The target was Cupin, from Streptomyces.

Target sequence: MNIINPSEDRTIKTASAVMYGLAAPSQGSEQVATWKVSVIDGGESPVHVIDKDQIWMPIAGSFEFTVDGETEQISAGQALVVPAGSVRQFRSTGQPLEALVAMQAGALVSIPGTEGANPIPWAV

Starting minibinder sequence: SRELAKLLIDYGRYLARQGDSEFIVSLARFLIRGFGMLAREVIELMREEFEGKVDGEFLEKLFRRLREDFREELEREQ

This is the structural model for those sequences.
Amino acid sequence: MNIINPSEDRTIKTASAVMYGLAAPSQGSEQVATWKVSVIDGGESPVHVIDKDQIWMPIAGSFEFTVDGETEQISAGQALVVPAGSVRQFRSTGQPLEALVAMQAGALVSIPGTEGANPIPWAV
Amino acid sequence: SRELAKLLIDYGRYLARQGDSEFIVSLARFLIRGFGMLAREVIELMREEFEGKVDGEFLEKLFRRLREDFREELEREQ
């Protein structure tokens, strides 16, 4: 049994978001990774692809998620499945937002139009 | 592992071209303080991956910040 506390050492900031690593292989969860994400008002992700399913569960605010060209809003109390292999982008739509995310461990991220696929730092 | 670090730093190079220093500093902190890699090794790997491929003025500011942020680690590792 392993209780995971947030840690600055497993917190990754981007231009638009802060990723708070939780359970992951480095923390004893070999098959599943979880994290919390905080997105600034008006912040957006790059357009990207991930090779494992993700489940997004907003806890504050709402997200606009575009997945393979279709856009939906999700908000606190809902869950969204973002399928493996889909081209996705999310953004905050007017207020800062927070969500919990779950994903299979070992996922790789890639950027359309660039070479390579990379591990996700907050999920290793 | 050094190979995992190289893959993560390779992704960081994409963001360095976009001028996003916050991700790179966060990644360095993760590799040094989270994974326990030597600060000197992490900074060297980043220099190898970024030099000649990212704006030089941005890199100078970035590496100055990294050396300042991890000064104690760098001194301890000498």

All structures, and all gains, losses and neutral effects, were computed rather than measured.

## Round 1

Predicted binding with L7→Y + F23→L worsened, and the starting design remained the running best. The substitutions added an aromatic ring to binder helix 1 and removed one from helix 2. Neither design could be placed reliably on the target, so contacts offered no explanation.

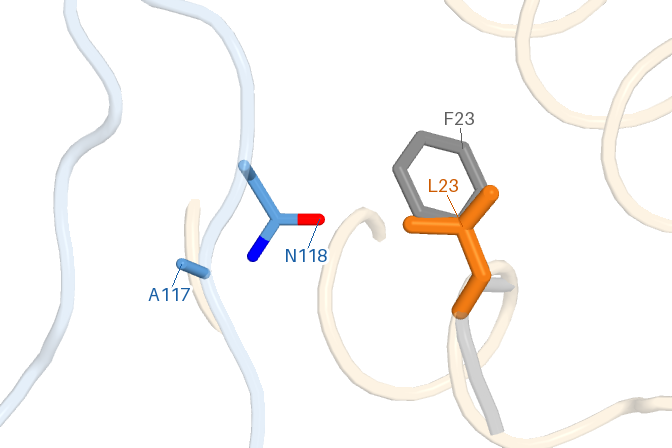
F23→L near target A117 and N118, with the old binder laid onto the new pose, the old side chain in gray, the new one in orange and target residues in blue. Here and below, any dashes link polar atoms that lie close in one sampled model; a bond that most other predictions lack is treated as absent in the text.

## Round 2

Introduced into the running best, Y14→E produced a loss in predicted binding and was dropped. An aromatic side chain on binder helix 1 became an acidic one. The position may prefer a large, less polar residue, but the binding mode remained uncertain.

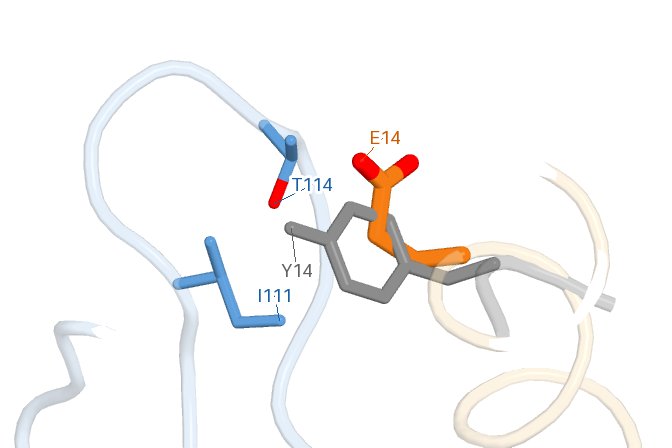
Y14→E with target I111 and T114.

## Round 3

When the binder took on Y11→F + G34→R, the computed result was little change in binding, and the pair was not kept. Helix 1 lost a hydroxyl and helix 2 gained a long, positively charged side chain, still without a well-defined placement on the target.

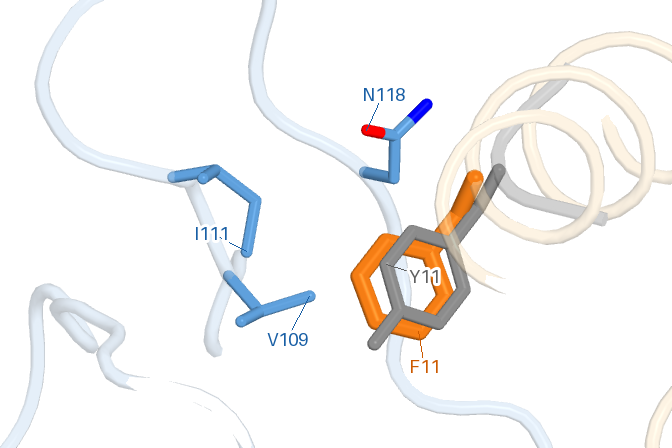
Y11→F with target V109, I111 and N118.

## Round 4

Relative to the running best, L7→R + G34→H was predicted to benefit binding, and both substitutions were carried forward. The binder now adopted a defined pose. On helix 1, R7 hydrogen-bonded to the backbone of target A117 and lay against P119. On helix 2, where glycine had offered no side chain, H34 met target D9 and R10 and hydrogen-bonded to target S26. Polar anchors on separate target loops may have fixed the orientation, although neither was tested alone.

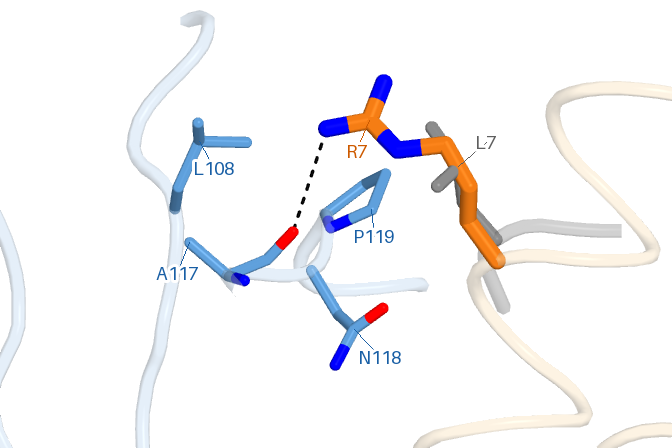
L7→R with target L108, A117, N118 and P119.

## Round 5

Modelled binding with D10→E + Y11→L improved greatly, giving a new running best. On helix 1, D10 had only grazed target N118, whereas the longer E10 hydrogen-bonded to it, as the backbone of binder R7 now also did. L11 kept the tyrosine's contacts with target V109 and N118 but gave up I111. Fuller hydrogen bonding around N118 plausibly helped, but the gain could not be divided between the substitutions.

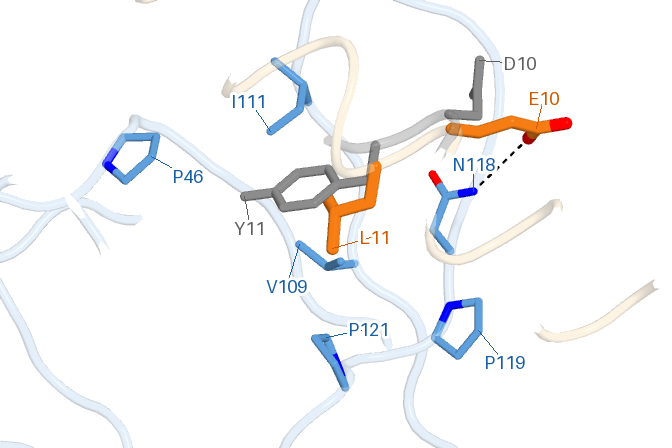
D10→E + Y11→L with target residues including V109, I111 and N118.

## Round 6

Introduced into the running best, L8→V + L11→I lowered predicted binding and was discarded. V8 still touched target P119 and P121, while I11 retained target V109 and N118 and added I111. Binder Y14 gained target P46, and binder F23 lost target P121. These exchanges did not clearly explain the decline. Both new residues branch at the β-carbon, which may have suited helix 1 less well than leucine.

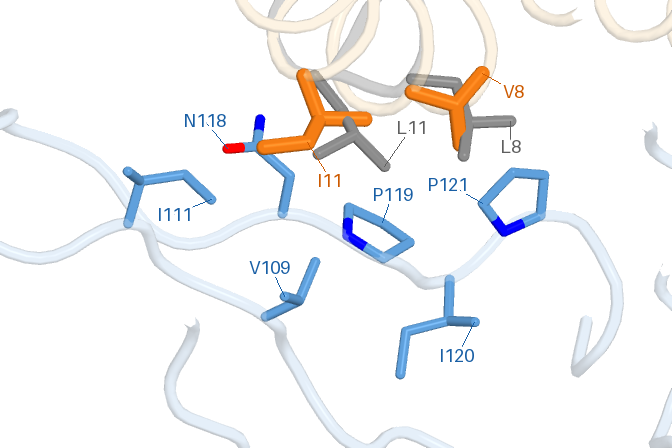
L8→V + L11→I with target residues including V109, I111, P119 and P121.

## Round 7

When the binder took on L27→M + F30→Y, the result was a large predicted loss of binding, and neither helix 2 substitution was retained. L27 had rested on target P121, whereas M27 merely brushed I12. Y30 kept the contacts with target R10, I12 and V124, added P121, and hydrogen-bonded to the backbones of P121 and V124. Lost packing at position 27, or the cost of burying a hydroxyl, may have outweighed those bonds.

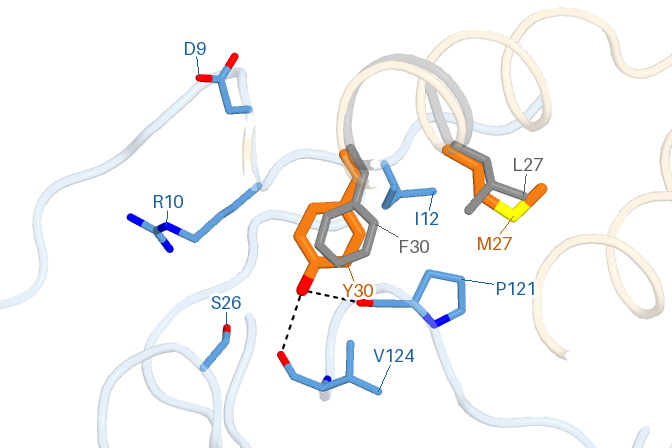
L27→M + F30→Y with target residues including R10, I12, P121 and V124.

## Round 8

F30→L was predicted to be beneficial for binding and entered the running best. The leucine stayed against target R10 and I12 but exchanged V124 for P121. Elsewhere, binder L4, L11 and R29 gained target V124, P121 and D9, respectively, while binder L27 lost P121. A smaller nonpolar side chain probably let both helices settle more favorably against the target.

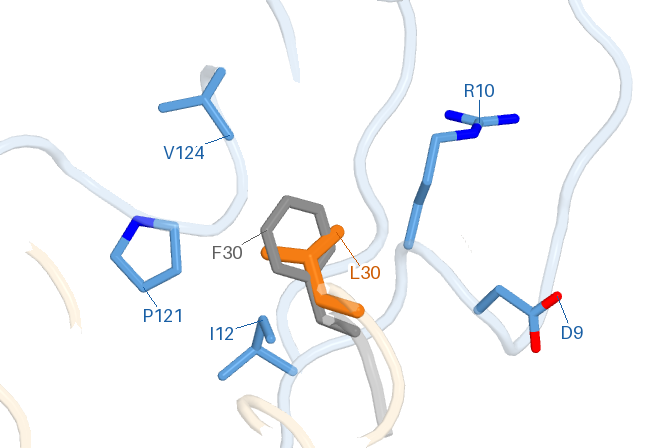
F30→L with target D9, R10, I12, P121 and V124.

## Round 9

Computed binding with L11→F + H34→Q held about level, leaving the running best unchanged. F11 traded target P121 for I111. Q34 remained against target D9 and R10, but hydrogen-bonded to R10 in place of target S26. Each position exchanged one interaction for a similar one, which may explain the tolerance.

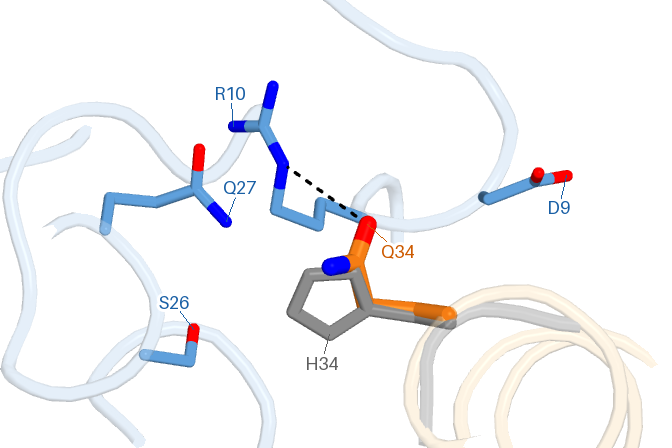
H34→Q with target D9, R10, S26 and Q27.

## Round 10

Introduced into the running best, R7→M + R29→H produced a loss in modelled binding and was set aside. M7 preserved the contact with target P119 and its own backbone's bond to N118, but lacked a side-chain donor for the A117 backbone. On helix 2, R29 had lain against target E8 and D9, whereas H29 scarcely reached D9. A long, positive side chain probably suited that acidic loop better, though either substitution could have caused the loss.

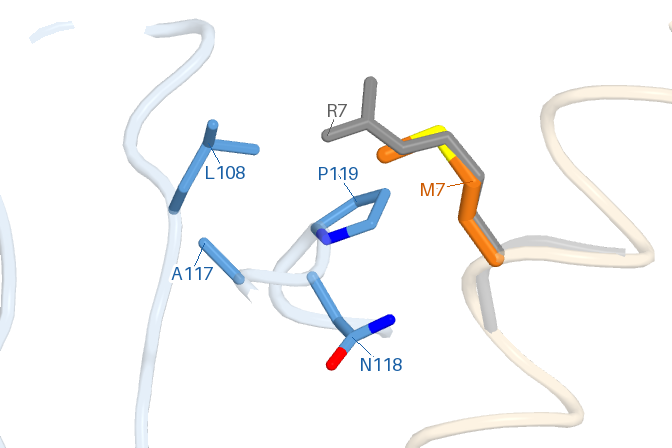
R7→M with target L108, A117, N118 and P119.

## Round 11

When the binder took on D20→N + F23→E, predicted binding fell sharply, and the pair was rejected. D20, in a binder loop, had contacted target T14 and A15 and hydrogen-bonded to the A15 backbone. F23 had packed against target I12 and P121 and formed a backbone-to-backbone hydrogen bond with K13. The variant had no reliable pose. Placing a charge between nonpolar residues was a plausible cause, but D20→N may also have contributed.

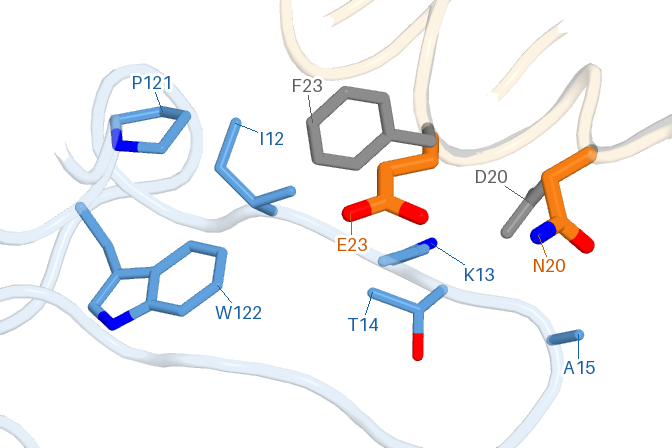
D20→N + F23→E with target I12, K13, T14, A15, P121 and W122.

## Round 12

Relative to the running best, F35→S was predicted to be highly detrimental to binding and was not kept. F35, on helix 2, had rested against target S26 and V124, while serine made no lasting contact. Binder H34 also lost its hold on target S26, and binder L30 lost target R10. A new salt bridge from binder R33 to target D9 and renewed packing of binder L27 against target P121 did not compensate. The ring thus appeared to support neighboring contacts as well as its own.

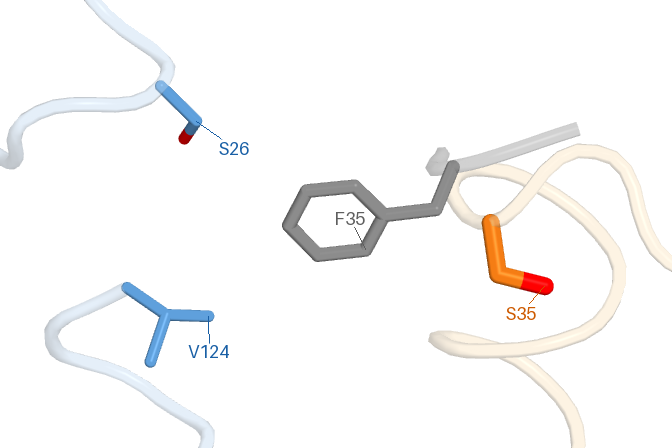
F35→S with target S26 and V124.

## Round 13

Predicted binding with L11→F + R67→E held roughly steady, and the running best stood. F11 again reached target I111 instead of P121, and binder Y14 picked up target P46. Position 67, on helix 4, had no persistent target contact with either charge, suggesting that leucine and phenylalanine served about equally at position 11.

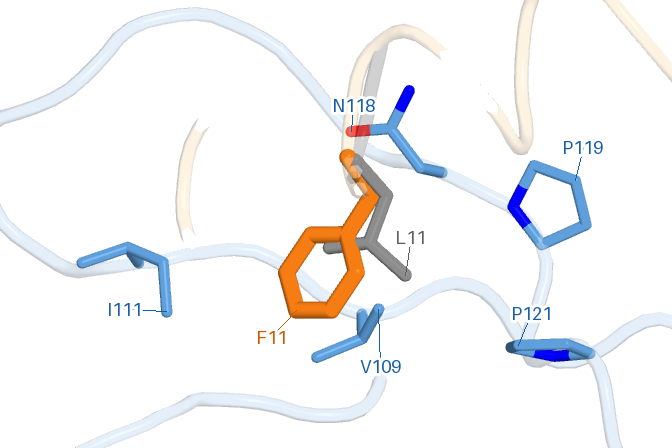
L11→F with target V109, I111, N118, P119 and P121.

## Round 14

Introduced into the running best, L8→M + S26→T produced no net change in computed binding and was not adopted. M8 kept target P119 and P121 and reached V124, which binder L4 lost. On binder helix 2, T26 preserved the serine's contact with target I12 and its hydrogen bond to the K13 backbone. It also packed against K13, and binder L27 regained target P121. Both conservative substitutions seemed to retain the chemistry that mattered.

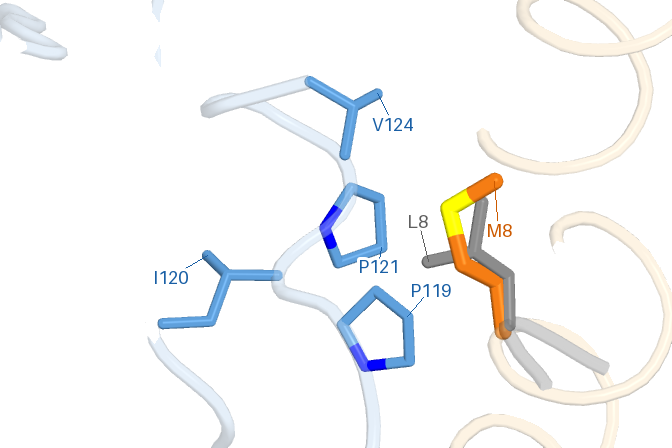
L8→M with target P119, I120, P121 and V124.

## Round 15

When the binder took on L11→F + D20→S, the modelled result was a loss of binding, and the pair was dropped. F11 touched target V109 and N118 but not P121. The shorter S20 lost target T14 and the bond to the A15 backbone, keeping only a glancing contact with A15. Binder R29 gained a salt bridge to target E8, while binder H34 lost target D9. Because L11→F had been tolerated in other pairs, D20→S was the likelier cause.

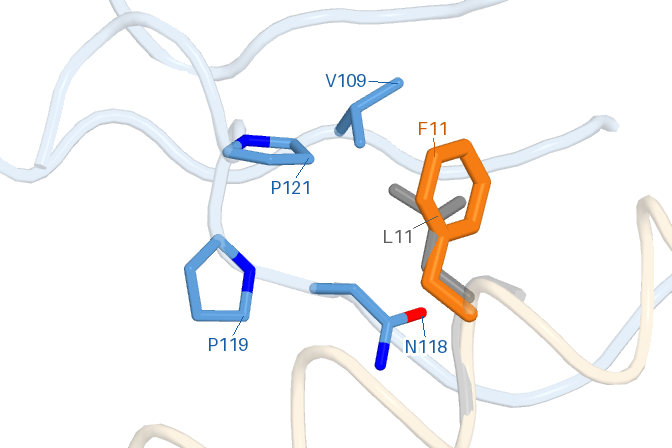
L11→F with target V109, N118, P119 and P121.

## Round 16

Relative to the running best, L15→Y was predicted to benefit binding and was retained. L15, on helix 1, had made no consistent target contact, whereas Y15 reached target T14. Binder Y14 also gained target P46. The longer aromatic side chain probably extended the interface across a gap that leucine could not span.

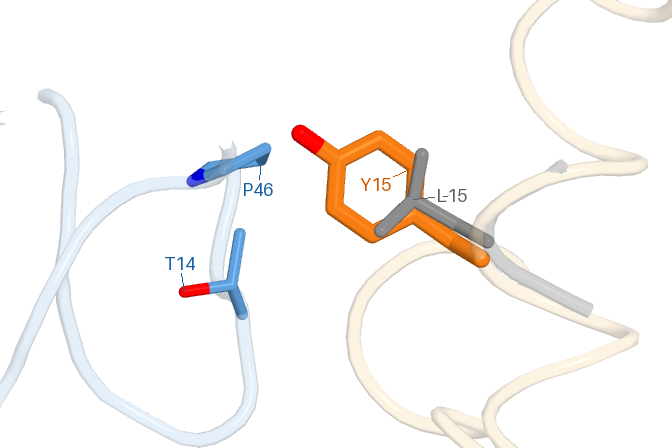
L15→Y with target T14 and P46.

## Overall design and target preferences

The best design carried L7→R + D10→E + Y11→L + L15→Y + F30→L + G34→H. It had a confidently modelled interface and was predicted to bind far better than the start.

Final sequence: SRELAKRLIELGRYYARQGDSEFIVSLARLLIRHFGMLAREVIELMREEFEGKVDGEFLEKLFRRLREDFREELEREQ

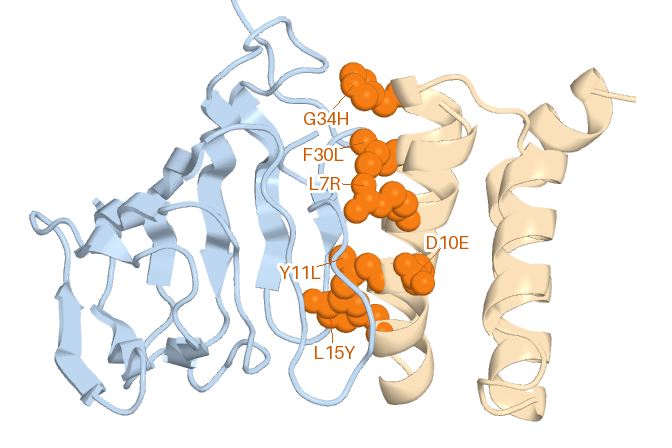
The final complex, with the target in pale blue, the binder in pale orange and side chains that differ from the start as orange spheres.

On binder helix 1, the predictions favored long hydrogen-bonding side chains, R7 and E10, facing target A117 and N118. Beside them, nonpolar residues covered target V109, P119 and P121: leucine or methionine at position 8, and leucine or phenylalanine at 11. Tyrosines at 14 and 15 extended the packing to target P46, I111 and T14.

In the binder loop and helix 2, they favored aspartate at 20 for the target A15 backbone and a small hydroxyl-bearing residue at 26 for the K13 backbone. Hydrophobic F23, L27 and L30 together covered target I12 and P121. Binder R29 faced the acidic target E8 and D9, histidine or glutamine at 34 supplied hydrogen bonds, and bulky F35 lay against target S26 and V124.

The predictions disfavored glutamate at binder position 14 and serine at 35, and ranked phenylalanine below leucine at 30. Paired substitutions argued, less certainly, against a charge at 23, β-branching at 8 and 11, methionine at 27 with tyrosine at 30, and replacing R7, D20 or R29.